Mutations in a nanobody against a halobacterial citrate synthase

The nanobody covers a largely helical surface of its target, where small nonpolar patches lie among charged side chains, and extends onto the adjoining loops. The target is a citrate synthase from Halobacteria, possibly a single domain of it. Every structure and outcome here is a computational prediction, not an experimental measurement.

Target: MAIPTWLSTSDASESPSLRTAEIEGVSETLDVLANPIRLEILATLHRRTEDVRYADLRADLSIRDKGRLNYHLRQLDGLVARDDGRYALTDRGRRLVRHVASEDAWNDP

Starting nanobody: EVQLVESGGGLVQTGDSLRLSCAASGSTSSPDYMAWFRQAPGKQRELVARVFSFGVTVYADFAKVRFTISRDTAKQTVYLQMSSLRPEDTAVYYCAVGLGRRDYWGQGTQVTVSS

Modelled complex:
């Protein structure tokens, strides 16, 4: 099975191949992204030029329950950073959202 | 400049359906998302539903069963089909689109549901 090269986060190789160790990391990343709420959070943060206070982020999301939102934010560790009650994408998070948003395989012609 | 034209609001009775529509014009780019929000008097504005350019839709809990968001990409138009309307759905409904780093908002359309 061929995996898009943007999923090779630890390898600078020109060849589009996956080593066994990379398969586990790619699989874990895809598991995180396989939830619409987590994708919503990432997309919402990607559009912001500055970090976002928790209340402002929550107001823009479909999910209202703080416990459920906090759970999803924990699952996004490494992709979303929290500093002094403010949230923003990490560099890795920003790269992943750009690839997800630009990939046309999600939308069946 | 981006302009949003909303339509479909009005006065209806409990149990009725309404379909809201919002056409985006004045931009050559496809929106990153299109969405509906609502605001009742004295309440905070809240998301009803959003559709992203990559095909994902999300709904607020109150809307999941009774409302359906859809879009026509060719017309850059988003729709909200509302069914089984209740008095609690009375609000001004706003269309929103994300383009680049900016959010654009419609003027809002009043939906009033009487008993």
């Amino acid at each position: 099975m061929a995996i898009p090269t943007w999923l090779s986060t630890s390898d600078a190789s020109e060849s589009p191949s996956l080593r066994t160790a990379e398969i586990e990391g790619v699989s874990e990343t895809l598991d995180v992204l396989a939830n619409p709420i987590r994708l919503e959070i990432l997309a919402t943060l990607h559009r912001r030029t500055e970090d976002v206070r928790y209340a402002d982020l929550r107001a823009d999301l479909s999910i209202r329950d703080k416990g459920r939102l906090n759970y999803h934010l924990r699952q996004l560790d490494g992709l979303v950073a929290r500093d002094d009650g403010r949230y923003a994408l990490t560099d890795r998070g920003r790269r992943l959202v750009r690839h997800v948003a630009s990939e046309d395989a999600w939308n069946d012609p | 400049e981006v302009q949003l034209v909303e339509s479909g609001g009005g006065l209806v009775q409990t149990g009725d359906s309404l379909r809201l529509s919002c056409a985006a014009s004045g931009s050559t780019s496809s929106p990153d998302y299109m969405a509906w929000f609502r605001q009742a008097p004295g309440k905070q504005r809240e998301l009803v539903a959003r559709v992203f350019s990559f095909g994902v839709t999300v709904y607020a809990d109150f809307a999941k069963v009774r409302f359906t968001i859809s879009r026509d990409t060719a017309k850059q138009t988003v729709y909200l089909q509302m069914s089984s309307l209740r008095p609690e759905d009375t609000a001004v409904y706003y269309c929103a689109v994300g383009l680049g780093r900016r959010d654009y908002w419609g003027q809002g359309t009043q939906v009033t549901v009487s008993s």

Numbering is sequential along each chain and follows no antibody scheme. At the start, the binder's CDR1 and CDR3 loops converge on target Arg47, while CDR2 lies across target Pro36, Glu40 and Ala43. Each mutant is made from the baseline, the best nanobody so far.

Mutant 1. With Val58 to Tyr, Gly98 to Glu and Arg102 to Asp, the predicted grip on the target loosens. In the baseline, Val58 rests against target Pro36, Glu40 and Ser62, Gly98 grazes target Arg47, and the backbone of binder Arg102 hydrogen-bonds to that arginine. The mutant has no reliable pose, so crowding by tyrosine and the added negative charge are only possible causes.

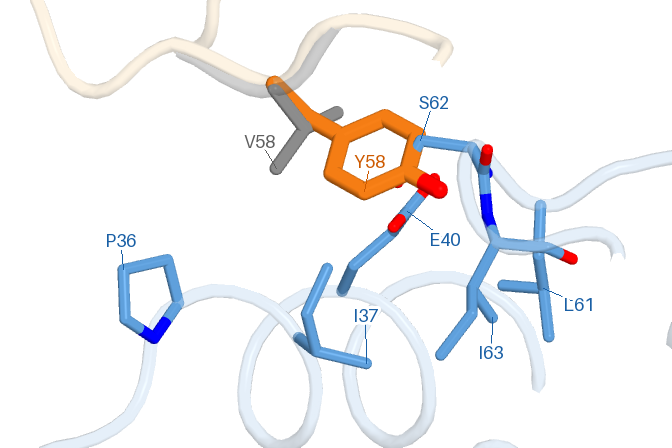
Val58 to Tyr on the baseline pose, with the old side chain gray, the new one orange, and target residues including Pro36, Glu40 and Ser62 blue. The close-ups each come from a single predicted structure, whose polar contacts are dashed; a bond that most other predictions lack is treated as absent in the text.

Mutant 2. Thr57 to Pro and Val58 to Tyr, applied to the baseline, are predicted to yield a looser binder. Thr57 has no steady target contact, but proline could distort the strand that positions its neighbor, and tyrosine may again be too large for the valine's site. The new contacts are too uncertain to decide.

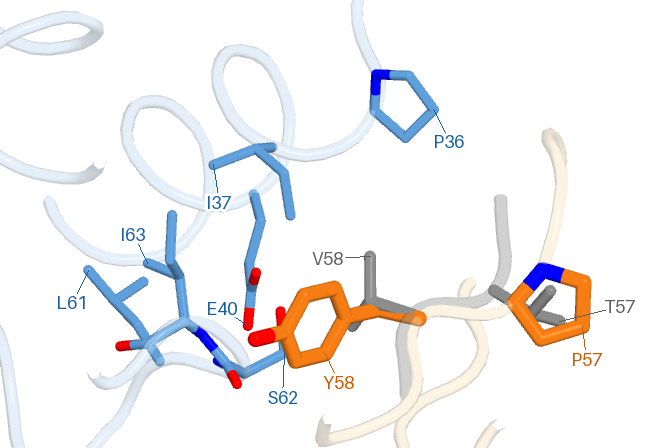
Thr57 to Pro and Val58 to Tyr, overlaid near target Pro36, Glu40 and Ser62.

Mutant 3. For Tyr33 to Asn with Val56 to Pro, the computed consequence for complex formation is a loss. Tyr33 lies against target Arg47, and Val56 against target Pro36. The mutant cannot be placed with confidence; losing the ring or constraining the CDR2 backbone could each contribute.

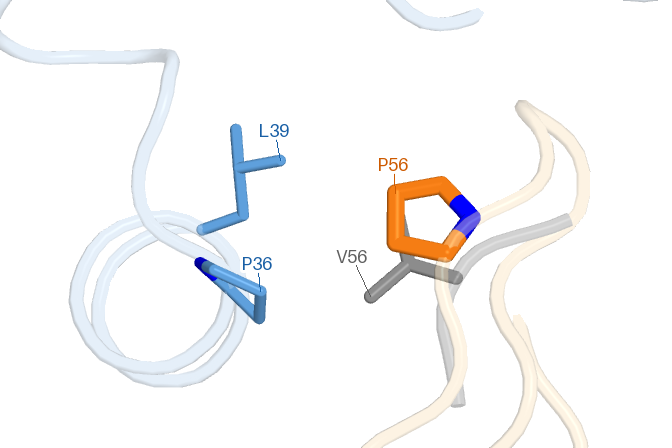
Val56 to Pro beside target Pro36 and Leu39.

Mutant 4. In the mutant carrying Phe52 to Gln and Gly98 to Arg, the modelled interaction is weakened. Glutamine removes a ring that covers target Glu40 and Ala43, and arginine may bring a repelling charge toward target Arg47. Both ideas rest on baseline contacts, since the new pose is uncertain.

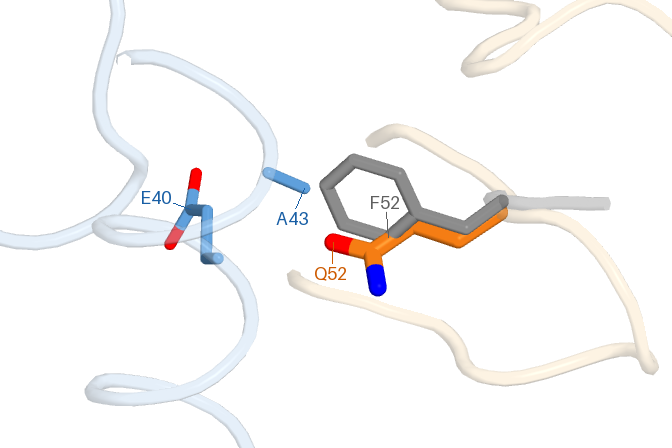
Phe52 to Gln, overlaid near target Glu40 and Ala43.

Mutant 5. With Phe54 to Met and Arg102 to Met, the predicted grip slackens. Phe54 sits on target Ala43, and flexible methionine may cover that methyl group less well than a flat ring. Arg102 bonds to target Arg47 through backbone atoms that methionine retains, so without a dependable pose its part is unexplained.

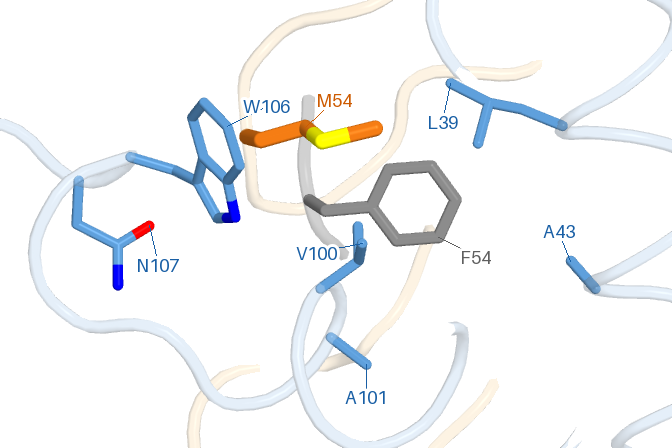
Phe54 to Met among target Leu39, Ala43, Ala101 and Trp106.

Mutant 6. Tyr33 to Asp and Arg101 to Tyr are expected to yield a weaker binder. Aspartate gives up the ring lying on target Arg47. Binder Arg101, though close to the like charge of target Arg94, touches target Thr49 and hydrogen-bonds to the backbone of target Arg48. No clear pose emerges, but those contacts may be worth more than any relief from repulsion.

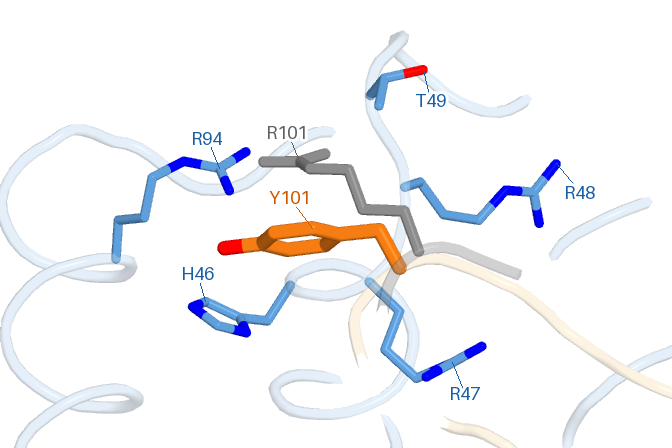
Arg101 to Tyr, overlaid near target Arg48, Thr49 and Arg94.

Mutant 7. Asp32 to Glu, Tyr33 to Glu and Gly98 to Lys bring a computed loss in complex formation. All three positions meet target Arg47: the first through a salt bridge, the second by packing, the third only faintly. The mutant's placement is unresolved, but extra acidity in CDR1 apparently does not offset a missing ring and a nearby lysine.

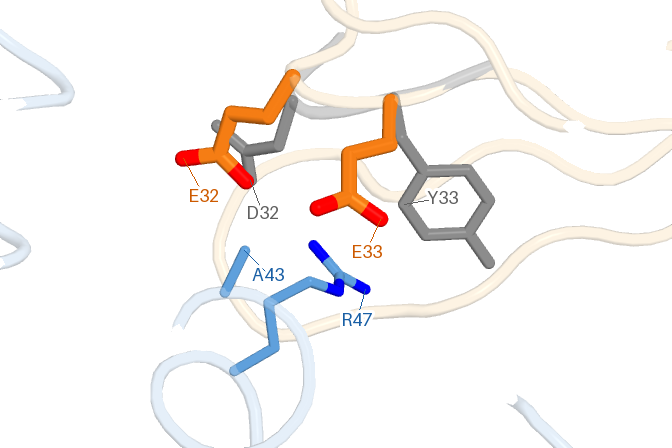
Asp32 to Glu and Tyr33 to Glu, overlaid near target Ala43 and Arg47.

Mutant 8. In the mutant with Phe52 to Val, Gly55 to Ala and Gly98 to Ser, the predicted interaction is weakened. The two glycines only brush target Asn107 and Arg47, respectively. Valine probably covers less of target Glu40 and Ala43 than phenylalanine does, though no trustworthy pose confirms this. The starting nanobody remains the baseline.

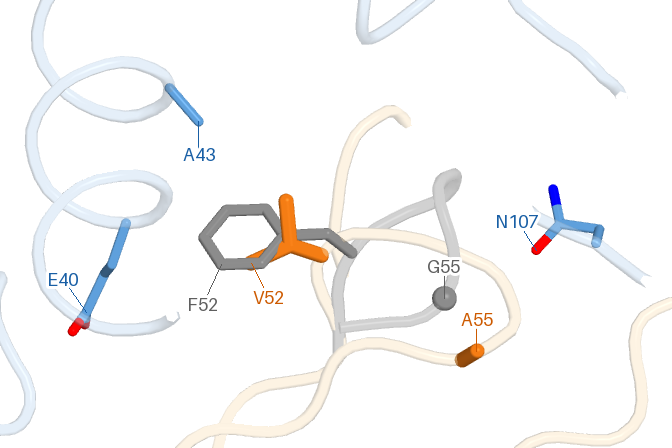
Phe52 to Val and Gly55 to Ala, overlaid near target Glu40, Ala43 and Asn107.

Mutant 9. With Val56 to Leu, Thr57 to Ile and Leu99 to Val, the predicted grip tightens greatly. Where Val56 reaches only target Pro36, the longer leucine also meets target Leu39 and Glu40, while binder Val58 loses its contact with that proline. Position 57 still has no steady contact, and position 99 still just grazes target Arg47. Broader packing by Leu56 is the likeliest explanation, although no mutant isolates it. All three mutations enter the baseline.

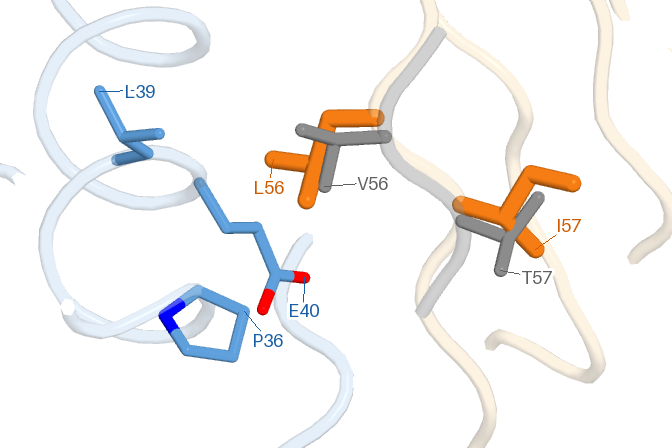
Val56 to Leu and Thr57 to Ile, with target Pro36, Leu39 and Glu40.

Mutant 10. Phe52 to Trp and Ser53 to Arg, applied to this baseline, are predicted to yield a tighter binder. The larger ring keeps target Ala43 and exchanges target Glu40 for Thr44 and Arg47. An indole offers a broad, electron-rich face that suits arginine, which may explain the gain. Binder Arg53, like the serine, only skims target Asn107, but its contribution cannot be excluded. Both mutations are carried forward.

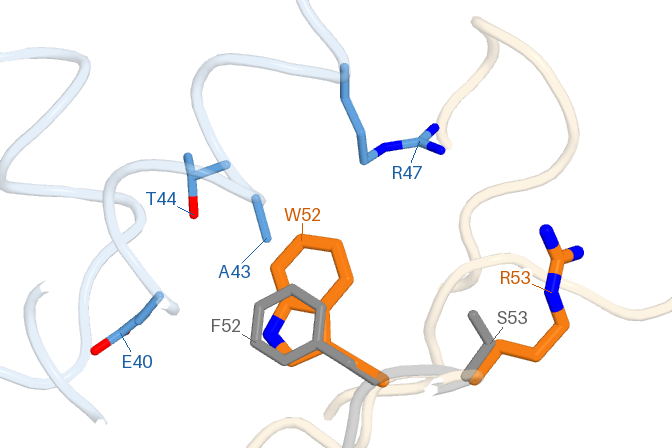
Phe52 to Trp and Ser53 to Arg, with target Glu40, Ala43, Thr44 and Arg47.

Mutant 11. For Val58 to Asn with Arg102 to Asn, the computed consequence for complex formation is a gain. Asn58 stays against target Glu40, leaves target Ser62, and forms a hydrogen bond to the backbone of target Pro36, which valine's side chain cannot do. Asn102 preserves the backbone bond to target Arg47 while removing a positive charge nearby. Either mutation could help, even though binder Trp52 loses touch with target Thr44. Both join the baseline.

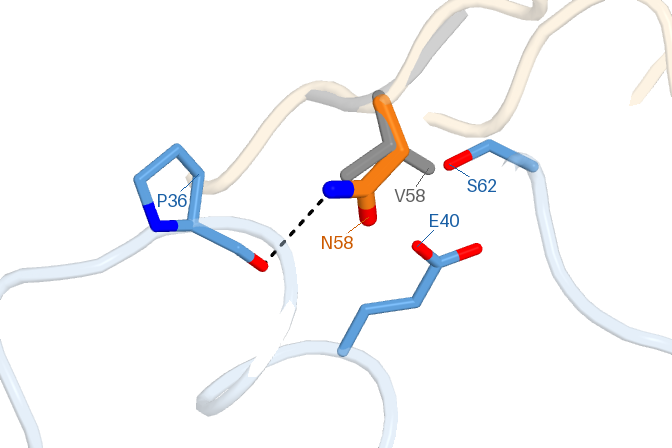
Val58 to Asn beside target Pro36, Glu40 and Ser62.

Mutant 12. In the mutant carrying Trp52 to Asn and Asn58 to Tyr, the modelled interaction is greatly weakened. The mutations remove the ring on target Ala43 and Arg47 and replace the amide bonded to target Pro36. Both losses plausibly matter, but the new contacts cannot be read reliably.

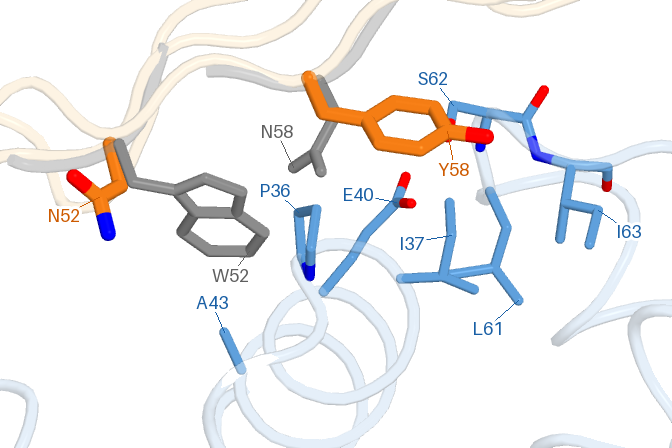
Trp52 to Asn and Asn58 to Tyr, overlaid near target Pro36, Glu40 and Ala43.

Mutant 13. With Tyr33 to Arg and Gly55 to Leu, the predicted grip loosens sharply. A positive side chain replaces the ring against target Arg47, inviting repulsion. In this baseline, the Gly55 backbone hydrogen-bonds to target Asn107, and leucine may disfavor the turn that allows this. Neither inference can be checked against a credible pose.

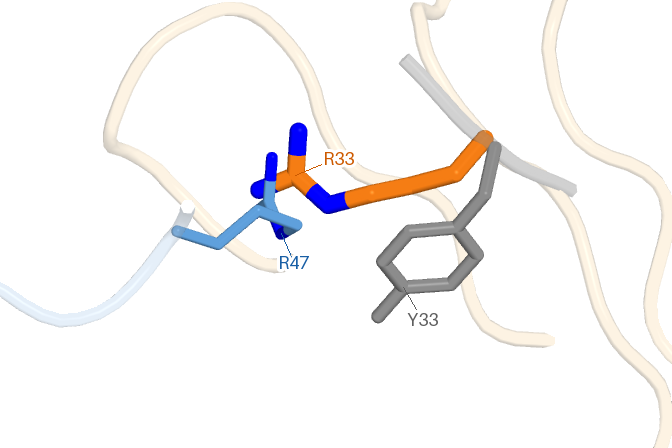
Tyr33 to Arg, overlaid near target Arg47.

Mutant 14. Trp52 to Phe, Asn58 to Ile and Asp103 to Thr are expected to yield a much looser binder. The ring on target Ala43 and Arg47 shrinks, isoleucine cannot make the side-chain bond to target Pro36, and threonine cannot replace the salt bridge to target Arg47. The pose is uncertain, and the three effects cannot be separated.

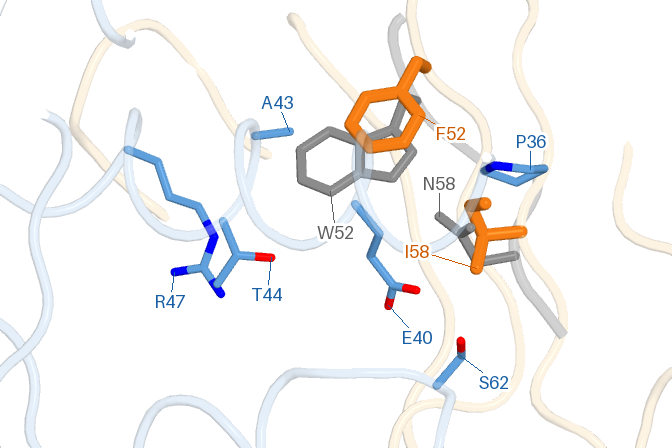
Trp52 to Phe and Asn58 to Ile, with target Pro36, Glu40, Ala43 and Arg47.

Mutant 15. Phe54 to Tyr and Tyr59 to Arg bring a large computed loss in complex formation. Phe54 covers target Ala43 and Ala101, whereas Tyr54 merely grazes target Asn107, suggesting that a hydroxyl suits this nonpolar patch poorly. Position 59 hardly reaches target Ser62 before or after, though its new charge may also matter. Elsewhere, binder Asn58 loses its bond to target Pro36, and binder Arg101 comes off target Thr49.

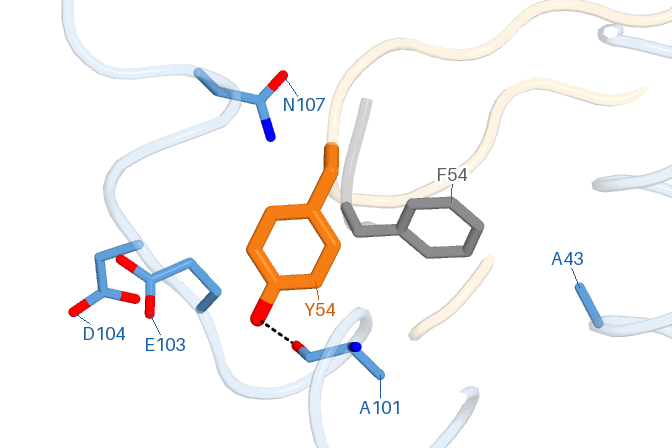
Phe54 to Tyr among target Ala43, Ala101 and Asn107.

Mutant 16. In the mutant with Leu56 to Phe and Asp103 to Leu, the predicted interaction is much weakened. Phenylalanine may be too bulky for the site on target Pro36, Leu39 and Glu40, and Leu103 has no charge to pair with target Arg47. No dependable pose shows which matters more.

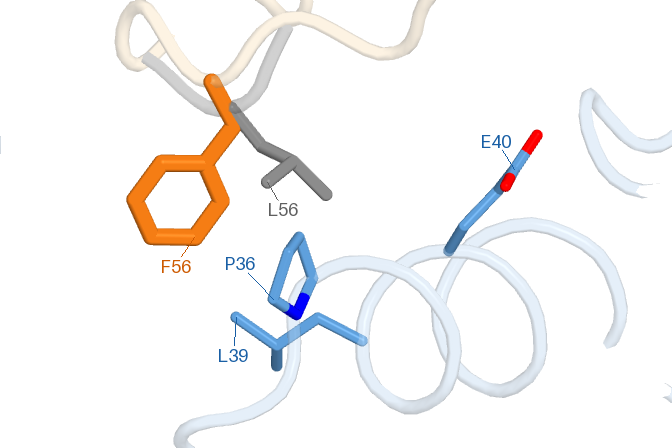
Leu56 to Phe, overlaid near target Pro36, Leu39 and Glu40.

The best design is mutant 11, predicted to bind far better than the start. It carries Phe52 to Trp, Ser53 to Arg, Val56 to Leu, Thr57 to Ile, Val58 to Asn, Leu99 to Val and Arg102 to Asn, and its interface is modelled with confidence.

Final nanobody: EVQLVESGGGLVQTGDSLRLSCAASGSTSSPDYMAWFRQAPGKQRELVARVWRFGLINYADFAKVRFTISRDTAKQTVYLQMSSLRPEDTAVYYCAVGVGRNDYWGQGTQVTVSS

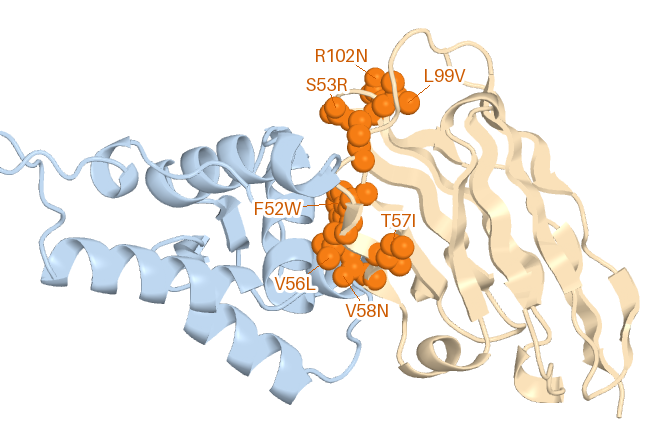
The final complex, with the target pale blue, the binder pale orange, and side chains that differ from the start as orange spheres.

The predictions favor a binder that surrounds target Arg47 with acids at binder positions 32 and 103, aromatic rings at 33 and 52, and backbone hydrogen bonds from 100 and 102. In CDR2, they favor tryptophan at 52, phenylalanine at 54 over the target's alanines, glycine at 55, leucine at 56 against target Pro36, Leu39 and Glu40, and a compact hydrogen-bond donor such as asparagine at 58. Positions never mutated complete the modelled interface: binder Glu46, Arg50 and Asp61 pair with target Arg64, Asp60 and Arg68, respectively, and binder Leu47 rests on target Leu61 and Ser62.

The predictions disfavor losing the binder's rings at 33, 52 or 54, removing the acid at 103, placing tyrosine at 54 or 58, introducing proline at 56 or 57, and replacing glycine at 55 or 98. Each of these changes appears only alongside other mutations, so its individual cost remains an inference.